# Shaping a nanobody against a peptidylprolyl isomerase

Target, a peptidylprolyl isomerase: MGVDLETISPGDGRTFPKKGQTCVVHYTGMLQNGRKFDSSRDRNKPFKFKIGRQEVIKGWEEGVAQMSLGQRAKLTCSPDVAYGATGHPGVIPPNATLIFDVELIRIE

Starting nanobody, numbered sequentially along its chain: EVQLLESGGGLVQPGGSLRLSCAASGFSVRLYYMSWVRQAPGKGPEWVSGISAYEGSTYYADSVKGRFTISRDNSKNTLYLQMNSLRAEDTAVYYCARYILVKPPSYDNGYYRGQGTLVTVSS

Here is the predicted structure of the unmutated complex.
Amino acid sequence: MGVDLETISPGDGRTFPKKGQTCVVHYTGMLQNGRKFDSSRDRNKPFKFKIGRQEVIKGWEEGVAQMSLGQRAKLTCSPDVAYGATGHPGVIPPNATLIFDVELIRIE
Amino acid sequence: EVQLLESGGGLVQPGGSLRLSCAASGFSVRLYYMSWVRQAPGKGPEWVSGISAYEGSTYYADSVKGRFTISRDNSKNTLYLQMNSLRAEDTAVYYCARYILVKPPSYDNGYYRGQGTLVTVSS
Repeated sequence: MGVDLETISPGDGRTFPKKGQTCVVHYTGMLQNGRKFDSSRDRNKPFKFKIGRQEVIKGWEEGVAQMSLGQRAKLTCSPDVAYGATGHPGVIPPNATLIFDVELIRIE
Repeated sequence: EVQLLESGGGLVQPGGSLRLSCAASGFSVRLYYMSWVRQAPGKGPEWVSGISAYEGSTYYADSVKGRFTISRDNSKNTLYLQMNSLRAEDTAVYYCARYILVKPPSYDNGYYRGQGTLVTVSS
């Protein structure tokens, strides 16, 4: 339940996002069966969001806050921190666990 | 700059057909989940159909299954909605929408849409 974080590549281990800062990331989002549904890497455009401002799903709010600058990690988001029983029409089924490969490139 | 331009709406009799187009610029439609959303007078937005990034799997609301077909032409960067067997309850402004799926879904947050094209189904 919630978000699990597994490091792919370590960050600096000391610089973490603070509430209100802009996180600049690359990510790939997948369903549990491995099907990719979204990727900033394929678009060649990093994604930016202000952490602690509910601009992203709860699993990202909690998960990216635990990442240090430069870290690449696998975030496994259970439905309660993603799209829940509703899902997202046409792409995220009800009660879906989502897997994200996220790299924290910069904090601004 | 990112733009979505819907066209193809108009007045049509019940049982008739229309094909809507959405010309996209400033991004590649293949790389995003795209959908058609409609808004009838005095109603909230209703998701109609979607097409997945990459492989282009298609999805439909129950109210339109078997009557509407979503498609996309990646070489023209254009999304389509073929609407057959139209009914009065299909009357709405139809929008195409582009999603970034880590954002929570909402009208103003989670997707970007064009200005819409009006479809009126009446005798």

Every structure and binding outcome here is a prediction, with no laboratory measurement behind it.

## The far side of CDR3

Problem: The binder's P105 rests against the target's Y83 and H88. What does P105L do?

Solution: It brings a predicted gain and becomes the current lead. Leucine touches the same residues, while the binder's L101 loses its backbone hydrogen bond to Y83. The contacts offer no clear reason, though leucine may cover these rings better or relax the loop.

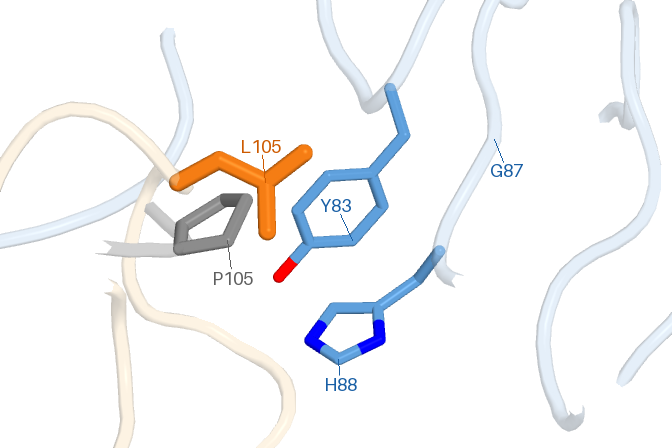
P105L beside target Y83, G87 and H88, with the old side chain gray, the new one orange and target residues blue. In every panel, a dashed line is a polar contact in that particular model; a bond that most other predictions lack is treated as absent in the text.

Problem: The binder's N109 makes no lasting contact with the target. Does N109G matter?

Solution: The swap is predicted to be neutral, so the current lead keeps N109. Glycine makes no lasting contact either, suggesting that this side chain contributes little.

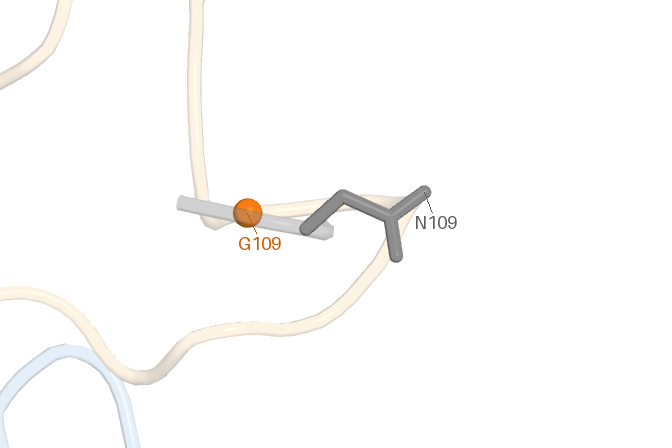
N109G, with the old binder laid onto the new pose and no target residue near enough to draw.

Problem: The binder's L105 lies against target Y83 and H88. How does a charge fare here, in L105E?

Solution: It is predicted to weaken binding, and leucine stays. Glutamate touches and hydrogen-bonds to H88 but leaves Y83, and among other shifts the binder's L101 moves its backbone hydrogen bond from target D38 to Y83. This patch seems to prefer a nonpolar partner that reaches both rings.

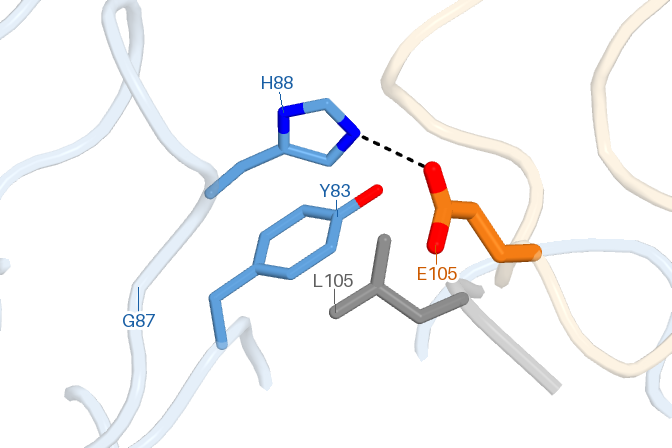
L105E with target Y83, G87 and H88.

## Around the target's H88 loop

Problem: The binder's Y99 leans on target H88. What happens when Y99F removes its hydroxyl?

Solution: A large predicted loss follows, and the swap is dropped. Phenylalanine still meets H88, so direct contacts do not explain the result. The binder's Y33 slips off target G90, and its L101 packs less against target D38, hinting that the hydroxyl helps position nearby residues.

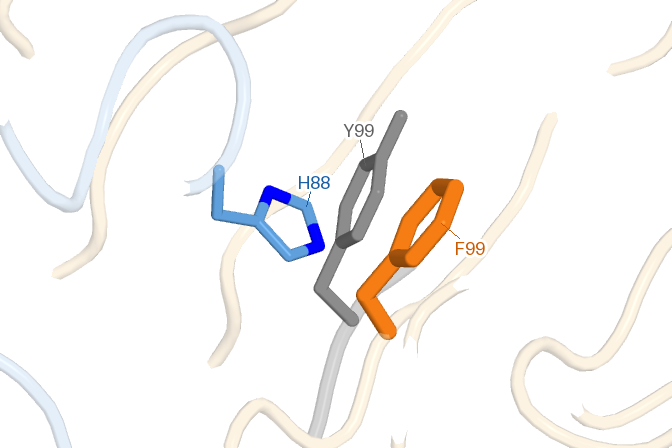
Y99F next to target H88.

Problem: In CDR1, the binder's Y33 touches target H88, G90 and V91 and hydrogen-bonds to the backbone of P89. What comes of Y33F?

Solution: The design is far less likely to bind, by the model, so Y33 remains. Phenylalanine keeps G90 and V91 but loses H88 and the bond to P89. The hydroxyl probably fastens the ring to this loop.

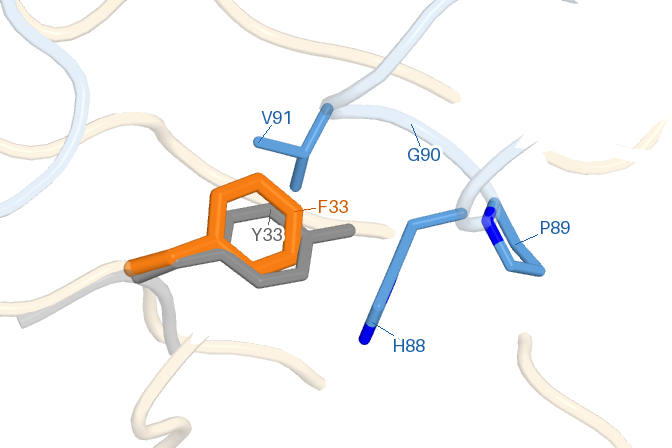
Y33F against target H88, P89, G90 and V91.

## The CDR3 tip and its pocket

Problem: The binder's K103 lies along target F47, and its backbone hydrogen-bonds to target Y83. What do you expect from K103R, which keeps the charge?

Solution: This step is predicted to strengthen binding, and R103 joins L105 in the current lead. Arginine preserves those contacts and adds a salt bridge to target E55 and a hydrogen bond to that residue's backbone. Its longer reach and broad guanidinium group likely let it engage both at once.

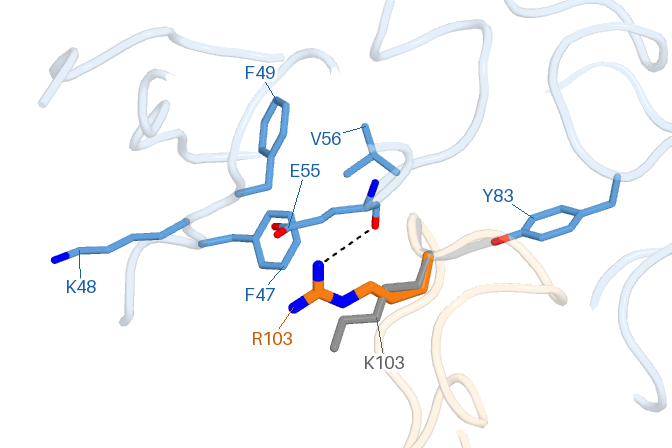
K103R among target F47, K48, F49, E55, V56 and Y83.

Problem: The binder's L101 nestles among target F37, D38, H88 and V91, with a backbone hydrogen bond to D38. How does the shorter side chain of L101V do?

Solution: The result is a predicted loss, and L101 is retained. Valine keeps F37 and V91 and meets target I92, but gives up D38 and H88, its backbone bonding to target Y83 instead. The binder's L105 also leaves Y83. Valine may be too short to span the site without shifting the loop.

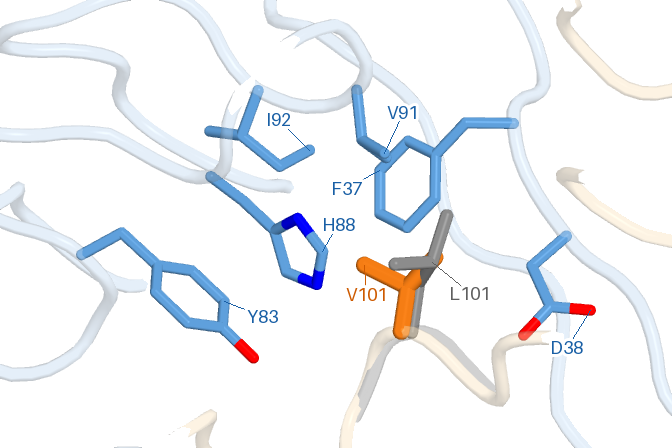
L101V with target F37, D38, Y83, H88, V91 and I92.

Problem: What if L101Y puts an aromatic ring where the binder's leucine meets target F37, D38, H88 and V91?

Solution: It is predicted to be strongly deleterious and is set aside. Tyrosine gains a hydrogen bond to H88 but stops packing against D38, and the binder's I100 loses target F47. The ring is plausibly too bulky to sit here without displacing its neighbor.

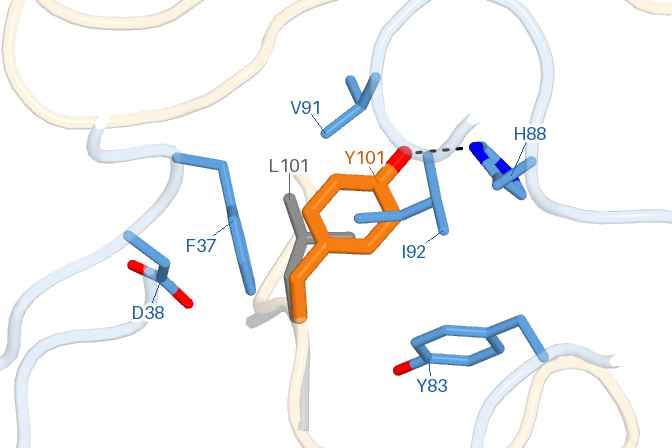
L101Y with target F37, D38, Y83, H88, V91 and I92.

Problem: The binder's V102 sits among target Y27, F47, W60 and F100, its backbone hydrogen-bonded to that of target I57. How does this aromatic pocket receive V102W?

Solution: By the model, the variant is much less likely to bind, and valine stays. No reliable bound arrangement emerges, so there are no new contacts to interpret. Tryptophan probably overfills the pocket.

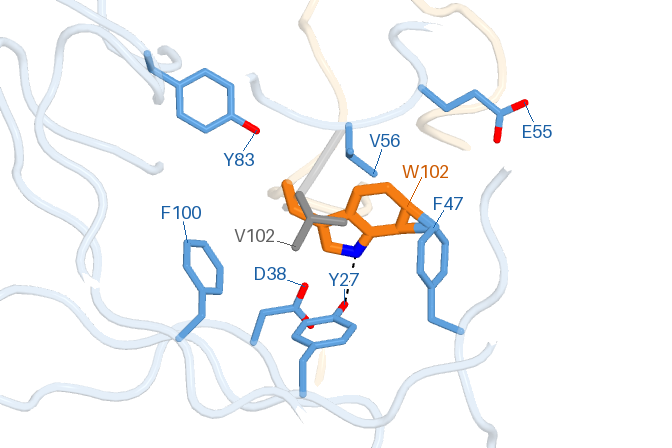
V102W with target Y27, D38, F47, E55, V56, Y83 and F100.

## The rim of the site

Problem: The binder's Y32, in CDR1, lies against target R43 and hydrogen-bonds to it. What follows from Y32Q?

Solution: Binding is predicted to weaken sharply, so the current lead keeps tyrosine. Glutamine touches R43 without the hydrogen bond, and the binder's Y33 loses target G90. A rigid ring likely gives arginine a flat surface and a well-placed hydroxyl that a flexible amide cannot match.

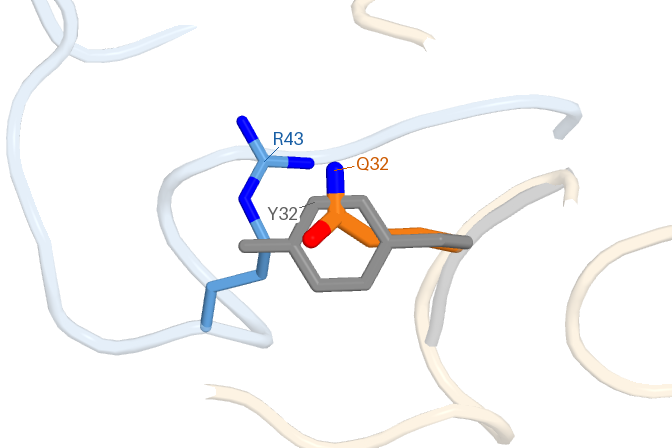
Y32Q beside target R43.

Problem: In CDR2, the binder's Y54 contacts target K36 and D42 and hydrogen-bonds to D42. Which way does Y54F go?

Solution: It is predicted to be beneficial and enters the current lead. The hydrogen bond disappears, as does the contact between binder Y33 and target G90, but the ring now meets target D38 as well as K36 and D42. Perhaps the hydroxyl's bond barely repays the cost of shedding water, and the ring settles better without it.

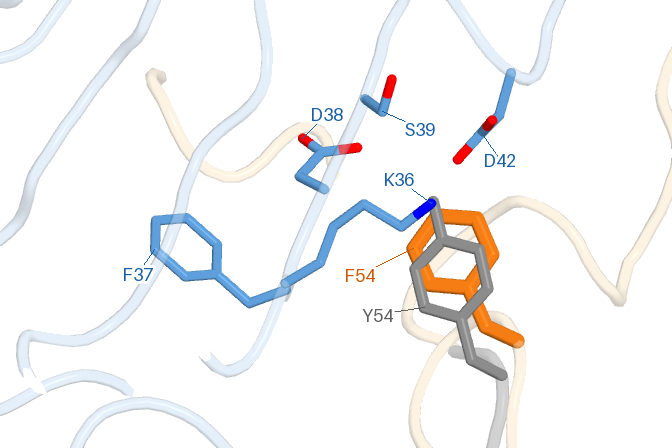
Y54F near target K36, F37, D38, S39 and D42.

Problem: The binder's Y107, in CDR3, rests on target E55. What is the effect of Y107S?

Solution: This step gives a predicted loss and is not kept. Serine leaves E55 and only grazes target Q54. It is probably too small to cover this edge of the site.

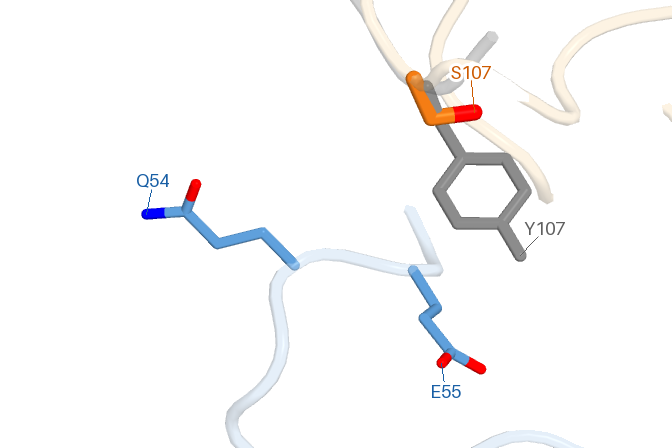
Y107S beside target Q54 and E55.

## CDR3 along the pocket walls

Problem: The binder's I100 touches target F47. What happens with the polar swap I100Q?

Solution: The model makes this design less likely to bind, and I100 stays. Glutamine still touches F47, so the contacts leave the difference unexplained. A hydrocarbon may simply suit that aromatic surface better than an amide.

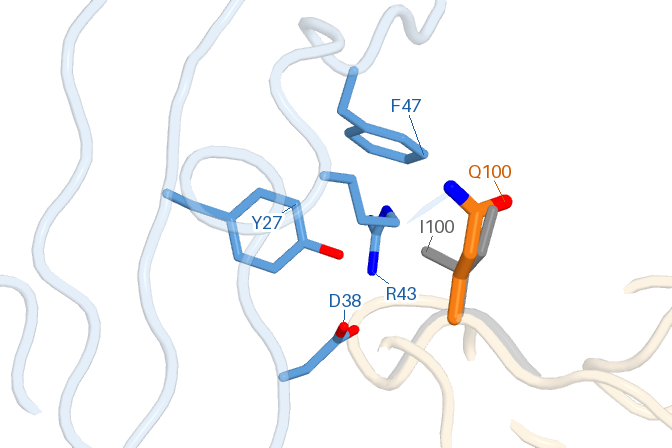
I100Q with target Y27, D38, R43 and F47.

Problem: L101I keeps the size of the binder's leucine, which contacts target F37, D38, H88 and V91, but moves its branch. What results?

Solution: The swap is predicted to be deleterious, leaving the current lead unchanged. Isoleucine keeps those partners and adds target I92 and a backbone hydrogen bond to target Y83. Elsewhere, binder L105 loses Y83, and binder Y33 replaces binder W47 against target G90. Branching next to the backbone, as in valine, may nudge the loop out of place.

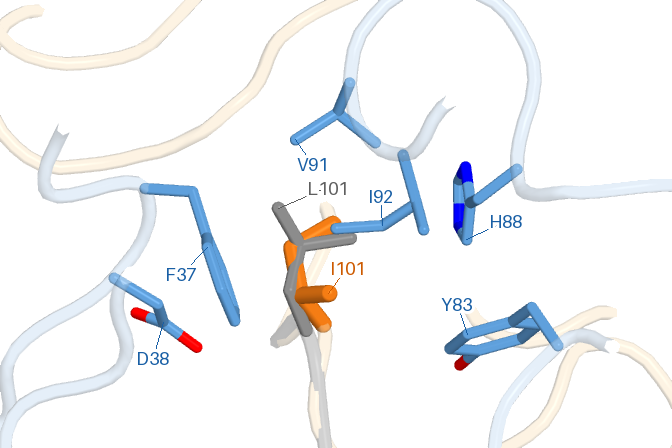
L101I with target F37, D38, Y83, H88, V91 and I92.

Problem: Asparagine branches where leucine does. How does L101N fare in the leucine's place among target F37, D38, H88 and V91?

Solution: The predicted loss is large, and the swap is discarded. Asparagine hydrogen-bonds to H88 but no longer packs against it or V91, and binder Y33 also loses H88. Burying an amide in this largely nonpolar spot likely costs more than the bond returns.

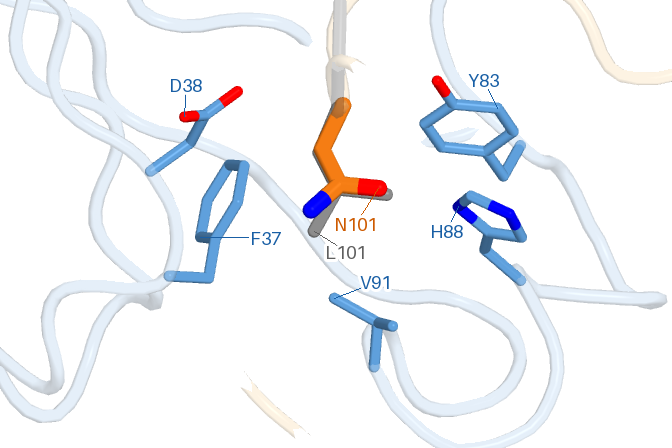
L101N with target F37, D38, Y83, H88 and V91.

Problem: And L101F, which offers a nonpolar ring to the leucine's partners, target F37, D38, H88 and V91?

Solution: It is predicted to weaken binding greatly, so leucine remains. Phenylalanine keeps those contacts and reaches target I92. Other CDR3 contacts appear, but binder L31, W47 and F54 lose target D42, G90 and K36, respectively. As with tyrosine, bulk seems to be the trouble, here perhaps tilting the binder.

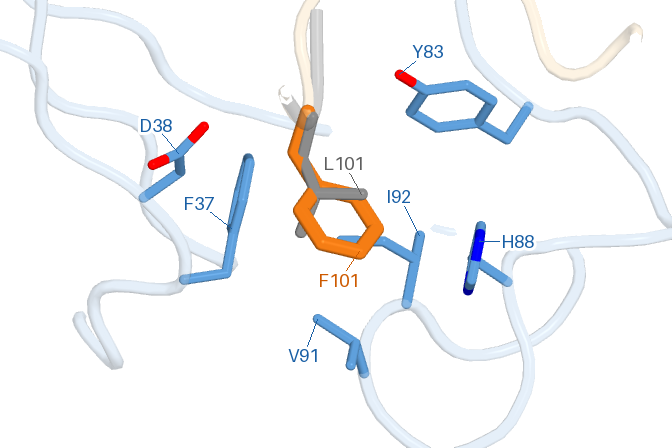
L101F with target F37, D38, Y83, H88, V91 and I92.

Problem: The binder's Y99 sits against target H88. What does a positive charge do there, in Y99R?

Solution: The design is far less likely to bind, by the model, and Y99 is kept. Arginine touches H88 and hydrogen-bonds to it, while binder L31 and F54 lose target D42 and D38, respectively. Since phenylalanine also fares poorly, the position may need both the ring and the hydroxyl.

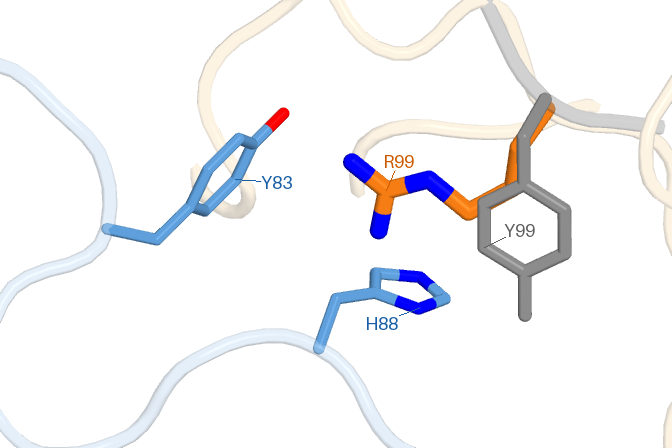
Y99R beside target Y83 and H88.

## The interface as a whole

The best design carries Y54F+K103R+P105L and is far more likely to bind than the starting nanobody, by the model, with a confidently predicted interface.

Its sequence: EVQLLESGGGLVQPGGSLRLSCAASGFSVRLYYMSWVRQAPGKGPEWVSGISAFEGSTYYADSVKGRFTISRDNSKNTLYLQMNSLRAEDTAVYYCARYILVRPLSYDNGYYRGQGTLVTVSS

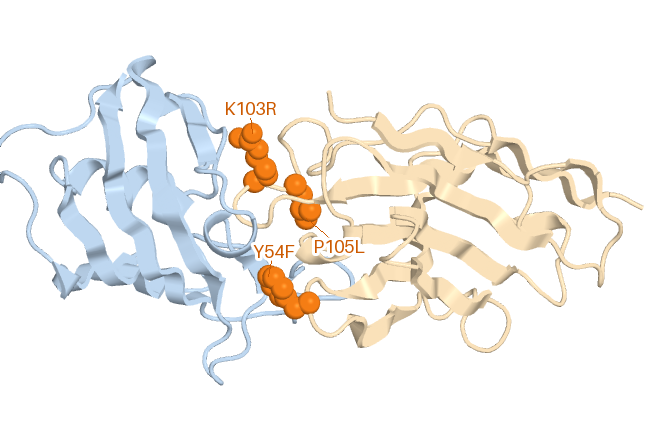
The final complex, with the target pale blue, the binder pale orange and the side chains changed by Y54F+K103R+P105L as orange spheres.

The predictions favor a nonpolar, closely fitted CDR3 tip: isoleucine at 100 against target F47, leucine at 101 between target F37 and H88, and a compact valine at 102 in the aromatic pocket. Beside the tip, they favor arginine at 103 and tyrosine at 107 against target E55, and leucine at 105 across target Y83 and H88.

Around that core, the model prefers binder tyrosines at 33 and 99 for the target's H88 loop and at 32 for target R43, with phenylalanine at 54 beside target K36, D38 and D42. It disfavors rings, an amide or branching next to the backbone at 101, tryptophan at 102, glutamine at 32 or 100, glutamate at 105, serine at 107, arginine at 99, and removal of the hydroxyl at 33 or 99. In these predictions, an added hydrogen bond does not make up for disturbed packing.